Tuning an antibody against ribosomal protein bS16

The target is bS16, a protein of the small subunit of the bacterial ribosome. The binding site spans several strands and loops, rich in arginine and lysine, with aromatic and acidic residues among them. The binder is an antibody Fv.

Target sequence: MPVRIRLRRMGRKKKPFYRIVVVDSRNPRDGKYIESLGHYNPLTEPAEVRIDEEKAFSWLQRGAVPSETALSLLKKVGVLKKWHEKQKRAALIKALSTDENIGTAESTKESAAQPGVSEEEQEQQVD

Starting design: VH: QVQLQQPGAELVKPGASVKLSCKASGYTFTNHFMHWVKQRPGHGLEWIGEIYPKDGDTNYNEKIQKKATLTADKSSSTAFMQLSSLTSEDSAVYYCARGDSFEVIDVWGAGTTVTVSS VL: DILLTQSPAILSVSPGERVSFSCRASQSIFDNLHWYQQRTNGSPRLLIKYASESASGIPSRFSGSGSGTDFTLSINSVESEDIANYYCQQTEDETLTFGSGTKLEIK

Here is the predicted structure of the unmutated complex.
Amino acid sequence: MPVRIRLRRMGRKKKPFYRIVVVDSRNPRDGKYIESLGHYNPLTEPAEVRIDEEKAFSWLQRGAVPSETALSLLKKVGVLKKWHEKQKRAALIKALSTDENIGTAESTKESAAQPGVSEEEQEQQVD
Amino acid sequence: QVQLQQPGAELVKPGASVKLSCKASGYTFTNHFMHWVKQRPGHGLEWIGEIYPKDGDTNYNEKIQKKATLTADKSSSTAFMQLSSLTSEDSAVYYCARGDSFEVIDVWGAGTTVTVSS
Amino acid sequence: DILLTQSPAILSVSPGERVSFSCRASQSIFDNLHWYQQRTNGSPRLLIKYASESASGIPSRFSGSGSGTDFTLSINSVESEDIANYYCQQTEDETLTFGSGTKLEIK
Repeated sequence: MPVRIRLRRMGRKKKPFYRIVVVDSRNPRDGKYIESLGHYNPLTEPAEVRIDEEKAFSWLQRGAVPSETALSLLKKVGVLKKWHEKQKRAALIKALSTDENIGTAESTKESAAQPGVSEEEQEQQVD
Repeated sequence: QVQLQQPGAELVKPGASVKLSCKASGYTFTNHFMHWVKQRPGHGLEWIGEIYPKDGDTNYNEKIQKKATLTADKSSSTAFMQLSSLTSEDSAVYYCARGDSFEVIDVWGAGTTVTVSS
Repeated sequence: DILLTQSPAILSVSPGERVSFSCRASQSIFDNLHWYQQRTNGSPRLLIKYASESASGIPSRFSGSGSGTDFTLSINSVESEDIANYYCQQTEDETLTFGSGTKLEIK
């Protein structure tokens, strides 16, 4: 199932806040969501953003694709940078294991998977 | 540390009005809704309404007879609830409670016990 | 308004037992369901927010689950200090509502 990270608008008519949520991309905009990753309130001073990093990493690893706004928030709080560094290290470690090969010939590839961040696969298909 | 200070008790005669105070400290008063909740003896919790102190905007529980008027004073970080035309049905504990930035009520005052008695 | 139905009205258990509190909403509220504890003569205390997120400083024996219309608060090993009334409350609607409460007693 295509899985995305989107903002869900909450709050009062003139006092919105947002849930940062993981959804099946085929669901209606205000419909059911799989899980909340955090919250964003643009009206406080300063604006408040809270993102559960472990949940975000888990869903990014599973290929969830953030919307443009969700990506901006992940970047703002440093989650995206940490995610990219984590992927770089995993790829390097895998490359070194395969190359040096000390009885680990059966290396499982836990890596190869593309990160789901910044994918253009967008909303997918339609009927 | 977030605190909401309420007076402990108010004794009021039927037909009168009372103004309950809730002094907030330890956070930015204007960034959070303040809620008011009624609890009659032996009963559950009943939401009265909320105010956003930054602009004074209010929402009230429309399913109950409106007895409350909510106001806030930004300079003293104090929320107020005026209850009018009191009857014995209004004898209750009244809590003020803060909404966090994501509208979850996370801090409660100790409550003010209002007794309406002849 | 969204009606929250809590059942049963009273739960009576022995220390160390697991207990579960039920809250059912009259319509889907997604995960906009929060749990409060109120001890005798005390103010309500936030336990769980958004169905399953523990509030700051809450013992790990408390957990929450559910979404949509059916929600559960659980205490995996009841302690004597857990004697209290427990309320669910929703924030999906602009008119906030509480459930009627479930009283926890220790046998």

All structures and binding effects here are computed, not measured. Numbering runs sequentially along each chain rather than following an antibody scheme. Binder residues are marked heavy or light, and all others belong to the target. Each step makes two swaps in the parent, the best design so far.

Problem: Step 1 is heavy p.Gly99Gln + light p.Phe30Met. Heavy Gly99, in CDR-H3, has no steady contact, while light Phe30, in CDR-L1, rests against the target's Arg8 and Gly31. Explain whether the variant gains or loses predicted affinity.

Solution: It gains predicted affinity and becomes the parent. Heavy Gln99 hydrogen-bonds to Arg12, and light Met30 lies against Arg8 and Tyr33. Heavy Glu103 moves its salt bridge from Arg12 to Arg19. Added polar reach or a more flexible fit could explain the gain.

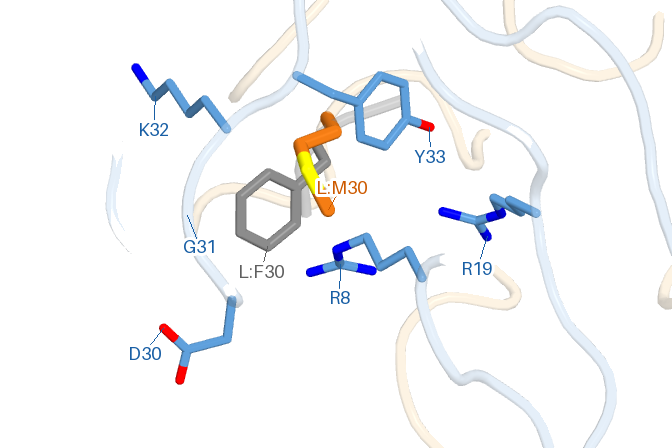
Light p.Phe30Met near the target's Arg8, Gly31 and Tyr33, with the old side chain gray, the new one orange and the target's residues blue. Dashes in these pictures mark polar contacts in a single prediction; the text counts only contacts that most of the models share.

Problem: Step 2 is heavy p.Phe33Ser + light p.Glu53Arg. Heavy Phe33, in CDR-H1, packs against Arg12 and Lys15; light Glu53, in CDR-L2, has no lasting contact. Good or bad for predicted binding?

Solution: Very bad, and the parent stays. No reliable bound arrangement emerges. Losing the ring may hurt, as may adding positive charge near a basic surface.

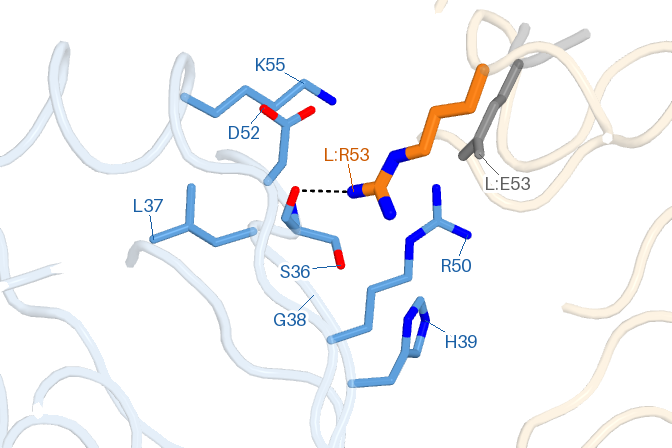
Light p.Glu53Arg with the target's His39, Arg50, Asp52 and Lys55.

Problem: Step 3 is heavy p.Phe33Tyr + heavy p.Ser101Asn. The ring lies on Arg12 and Lys15, while the CDR-H3 serine hydrogen-bonds to Glu48 and makes a backbone hydrogen bond with Asn41. Is this harmful or helpful to the modelled complex?

Solution: Strongly harmful, so both swaps are dropped. The model cannot place the antibody with confidence. Both side chains grow, making crowding a possible cause.

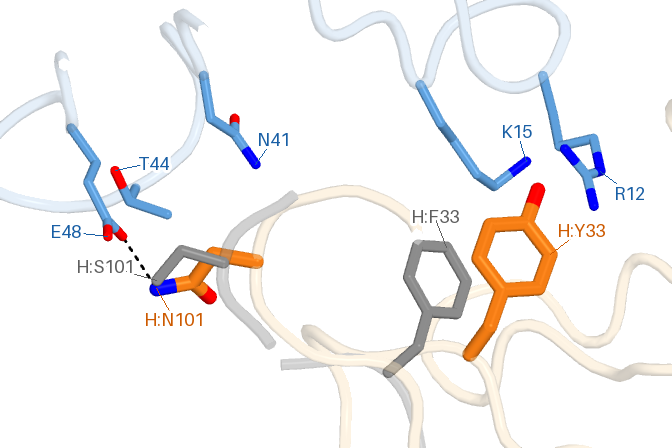
Heavy p.Phe33Tyr + heavy p.Ser101Asn with the target's Arg12, Lys15, Asn41 and Glu48.

Problem: Step 4 is heavy p.Phe102Leu + light p.Tyr50Trp. Heavy Phe102 touches His39, Tyr40, Asn41, Glu48 and Arg50; light Tyr50 packs against His39 and hydrogen-bonds to it. How does the variant stack up on predicted binding?

Solution: Behind the parent, which stays. Heavy Leu102 reaches only Phe17 and His39, light Trp50 leans on Arg19, and heavy Glu103 loses its Arg19 salt bridge. The bulkier tryptophan, lacking the hydrogen bond to His39, may be a poor fit.

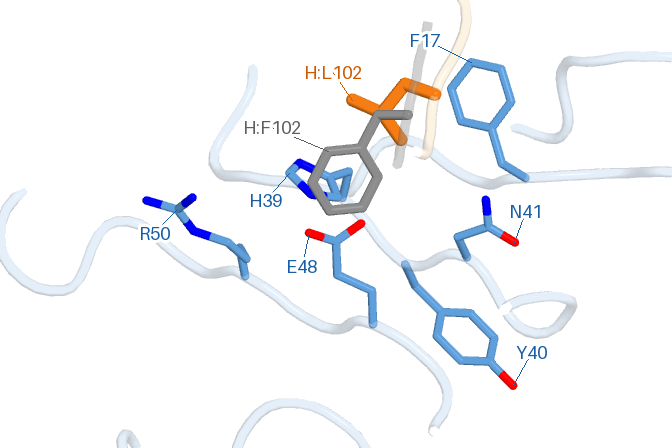
Heavy p.Phe102Leu with the target's Phe17, His39, Tyr40, Asn41, Glu48 and Arg50.

Problem: Step 5 is heavy p.Asn31Asp + heavy p.Tyr52Lys. The asparagine sits against Thr44, and the CDR-H2 tyrosine against Lys15. Does predicted affinity rise or fall?

Solution: It falls sharply, with no dependable pose, and the parent stands. The new lysine may repel Lys15, and the aspartate may sit uneasily near Glu45.

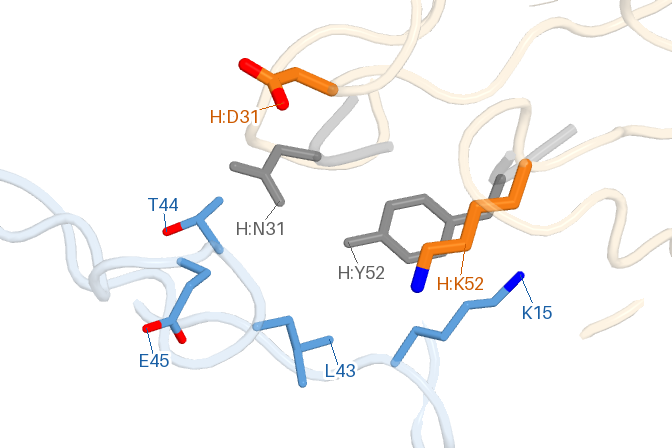
Heavy p.Asn31Asp + heavy p.Tyr52Lys with the target's Lys15, Thr44 and Glu45.

Problem: Step 6 is heavy p.Phe33Ile + heavy p.Lys54Ser. The phenylalanine covers Arg12 and Lys15, and the lysine hydrogen-bonds to the backbone of Leu43. Good or bad for modelled binding?

Solution: Neither, so the parent is kept. Neither new residue holds a steady contact, but heavy Tyr52 now packs against Arg12, perhaps compensating. The ring at heavy 33 is apparently not indispensable.

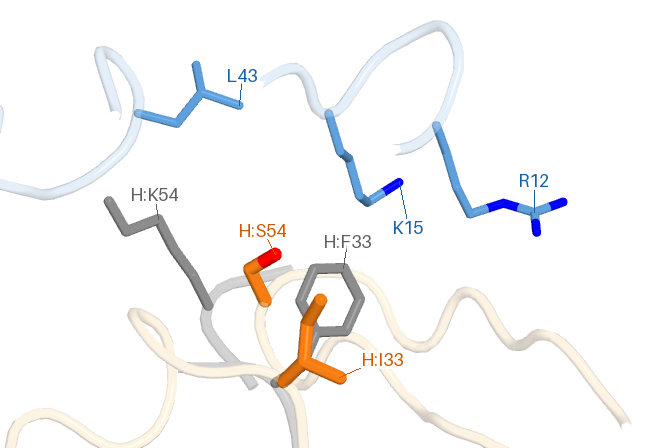
Heavy p.Phe33Ile + heavy p.Lys54Ser with the target's Arg12, Lys15 and Leu43.

Problem: Step 7 is heavy p.Phe33His + light p.Tyr50Ser. These remove the ring on Arg12 and Lys15 and the tyrosine bonded to His39. Are they predicted to harm or help the complex?

Solution: They harm it and are discarded. Heavy His33 retains only Lys15, and light Ser50 loses touch with the target. Since step 6 tolerates lost contacts at heavy 33, the missing tyrosine is a reasonable suspect.

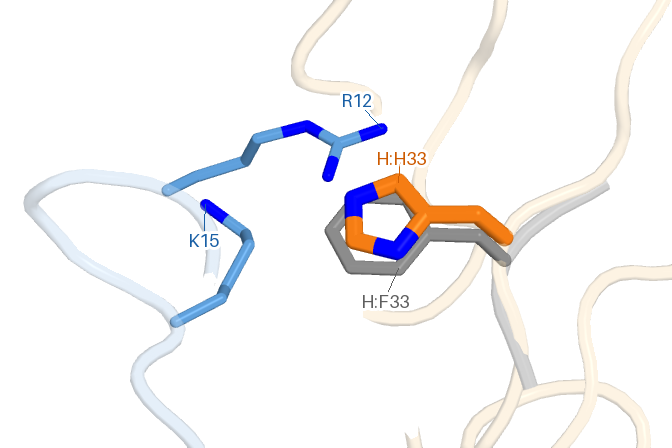
Heavy p.Phe33His with the target's Arg12 and Lys15.

Problem: Step 8 is heavy p.Phe102Val + light p.Thr91Ile. The phenylalanine spans the patch around His39 and Arg50; the CDR-L3 threonine has no steady partner. How does predicted binding compare with the parent's?

Solution: Roughly level, and the parent remains. Heavy Val102 touches Phe17 and His39, while light Ile91 finds no partner. Leucine makes the same contacts in step 4, which suggests that the tryptophan matters more to that loss.

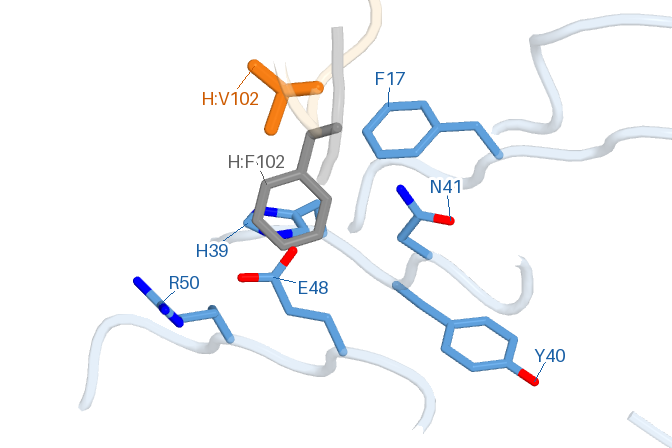
Heavy p.Phe102Val with the target's Phe17, His39 and Arg50.

Problem: Step 9 is light p.Met30Asp + light p.Asn32Asp. The methionine packs against Arg8 and Tyr33, and the asparagine hydrogen-bonds to Arg19. Explain whether the variant gains or loses computed affinity.

Solution: It loses computed affinity and is set aside, even though light Asp30 forms a salt bridge with Arg8 and light Asp32 with Arg19. Lost methionine packing may outweigh these bridges, or three consecutive aspartates, counting light Asp31, may concentrate too much charge.

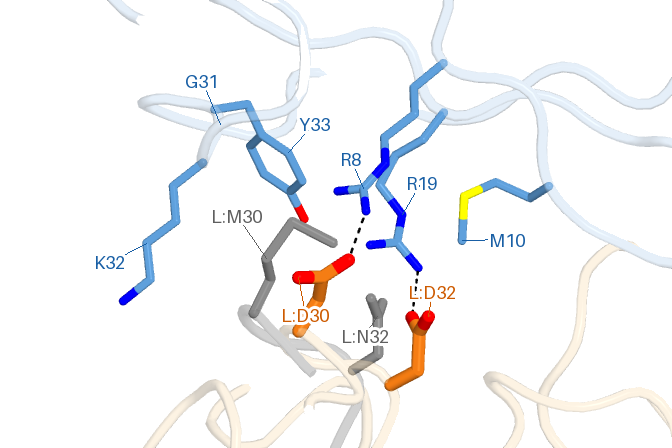
Light p.Met30Asp + light p.Asn32Asp with the target's Arg8, Arg19 and Tyr33.

Problem: Step 10 is heavy p.Phe33Ile + heavy p.Ser101Pro. The old residues engage Arg12 and Lys15, and Asn41 and Glu48, respectively. Good or bad for predicted binding?

Solution: Very bad; no convincing pose appears, and the parent stays. The isoleucine is tolerated in step 6, so suspicion falls on proline, which has neither a hydroxyl nor a backbone NH and constrains the loop.

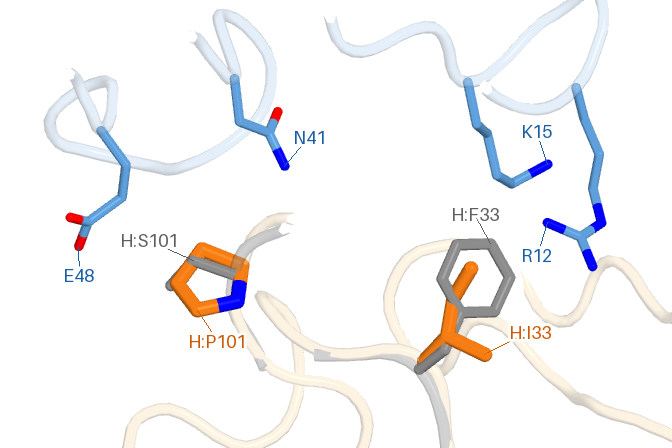
Heavy p.Phe33Ile + heavy p.Ser101Pro with the target's Arg12, Lys15, Asn41 and Glu48.

Problem: Step 11 is heavy p.Glu103Gly + light p.Asn32Asp. The glutamate touches Phe17 and forms a salt bridge with Arg19, to which the asparagine also hydrogen-bonds. Harmful or helpful to the modelled complex?

Solution: Helpful, and both swaps carry forward. Heavy Gly103 only grazes Phe17, light Asp32 pairs with Arg8, and heavy Gln99 loses its bond to Arg12. Unlike step 9, this keeps the methionine and relocates a negative charge without adding any overall, which may suit the arginines better.

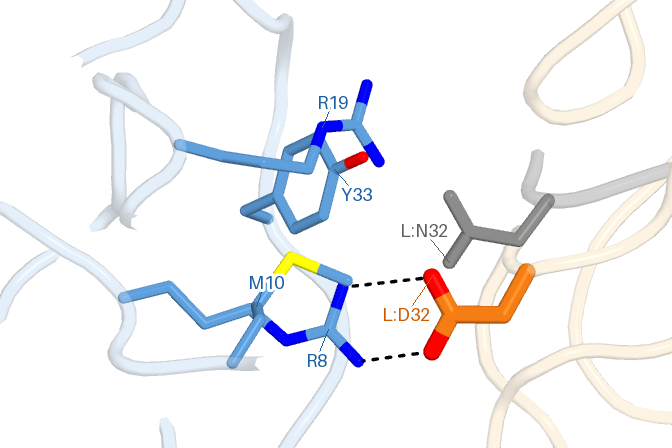
Light p.Asn32Asp with the target's Arg8, Met10, Arg19 and Tyr33.

Problem: Step 12 is light p.Asp31Thr + light p.Lys49Gln. The aspartate bridges Arg8 and Arg19 and hydrogen-bonds to Tyr33; the framework lysine sits near the like-charged Arg50. Where does the variant stand on predicted binding?

Solution: About level, so the parent is unchanged. Light Thr31 keeps only packing against Tyr33, and light Gln49 has no steady contact. Relief from repulsion, along with a new salt bridge from heavy Lys54 to Glu45, may offset the lost bonds.

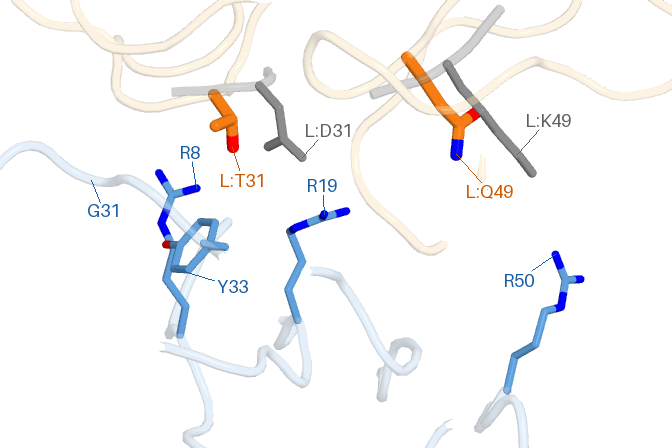
Light p.Asp31Thr + light p.Lys49Gln with the target's Arg8, Arg19, Tyr33 and Arg50.

Problem: Step 13 is light p.Met30His + light p.Asp32Asn. Both old residues engage Arg8, the first by packing and the second by a salt bridge. Is affinity predicted to rise or fall?

Solution: It is predicted to fall, and the parent stands. Light His30 packs against Arg8 and hydrogen-bonds to it and to the backbone of the target's Asp30, but light Asn32 merely brushes Met10 and Arg19. The new bonds seem not to repay the loss of the salt bridge and methionine.

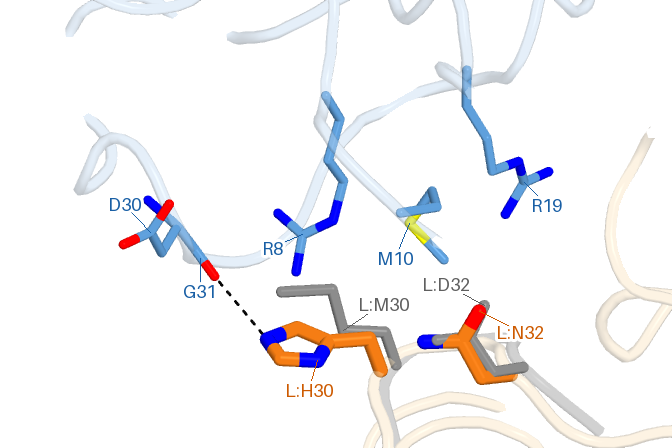
Light p.Met30His + light p.Asp32Asn with the target's Arg8, Met10, Arg19 and Asp30.

Problem: Step 14 is heavy p.His32Tyr + light p.Glu92Pro. The CDR-H1 histidine has no steady contact, while the CDR-L3 glutamate forms a salt bridge with Arg8. Good or bad for computed binding?

Solution: Good, and both swaps are kept. Heavy Tyr32 packs against Thr44 and hydrogen-bonds to Glu48, while light Pro92 scarcely meets Gly11. Heavy Asn31 and heavy Lys54 also engage Glu45. A firmer hold on this loop plausibly drives the gain, with the light-chain aspartates still serving Arg8 and Arg19.

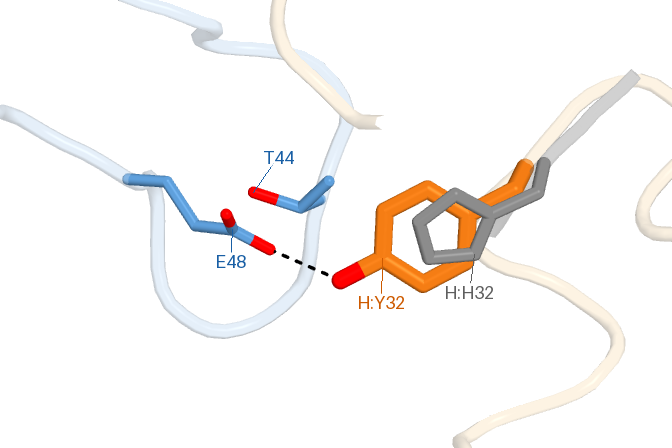
Heavy p.His32Tyr with the target's Thr44 and Glu48.

The best design combines steps 1, 11 and 14. Its predicted binding is far better than the starting design's, though the modelled interface is only moderately confident.

Final design: VH: QVQLQQPGAELVKPGASVKLSCKASGYTFTNYFMHWVKQRPGHGLEWIGEIYPKDGDTNYNEKIQKKATLTADKSSSTAFMQLSSLTSEDSAVYYCARQDSFGVIDVWGAGTTVTVSS VL: DILLTQSPAILSVSPGERVSFSCRASQSIMDDLHWYQQRTNGSPRLLIKYASESASGIPSRFSGSGSGTDFTLSINSVESEDIANYYCQQTPDETLTFGSGTKLEIK

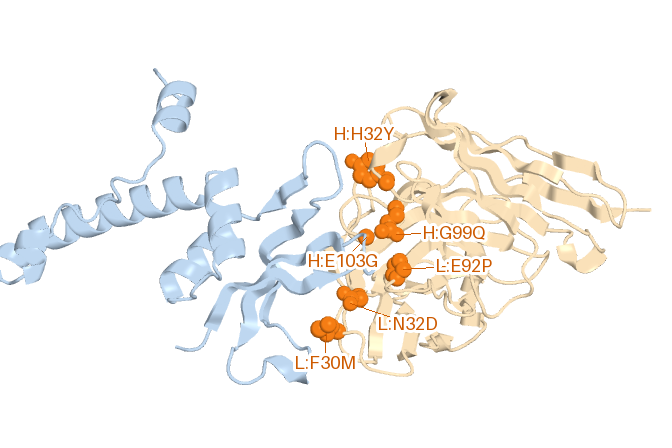
The final complex, with the target pale blue, the binder pale orange and side chains that differ from the start as orange spheres.

What does this target want? With every swap tested in a pair, the lessons are inferences, but the predictions favor well-placed acids backed by packing. Light Asp31 and light Asp32 meet Arg8 and Arg19, beside a flexible, nonpolar light Met30. Heavy Glu50 pairs with Arg12, and heavy Asp55 and heavy Asp57 with Lys15, although these three are never varied. Heavy Phe33 and heavy Tyr52 supply rings against that basic loop.

Around Asn41, Thr44 and Glu48, the predictions favor hydrogen bonding from a small serine at heavy 101 and a tyrosine at heavy 32. Tyrosine also looks preferable at light 50, while heavy 102 can accept a smaller hydrophobic residue. They disfavor asparagine or proline at heavy 101, new positive charges facing the basic patches, and trading light Met30 for a polar residue just to add a bond.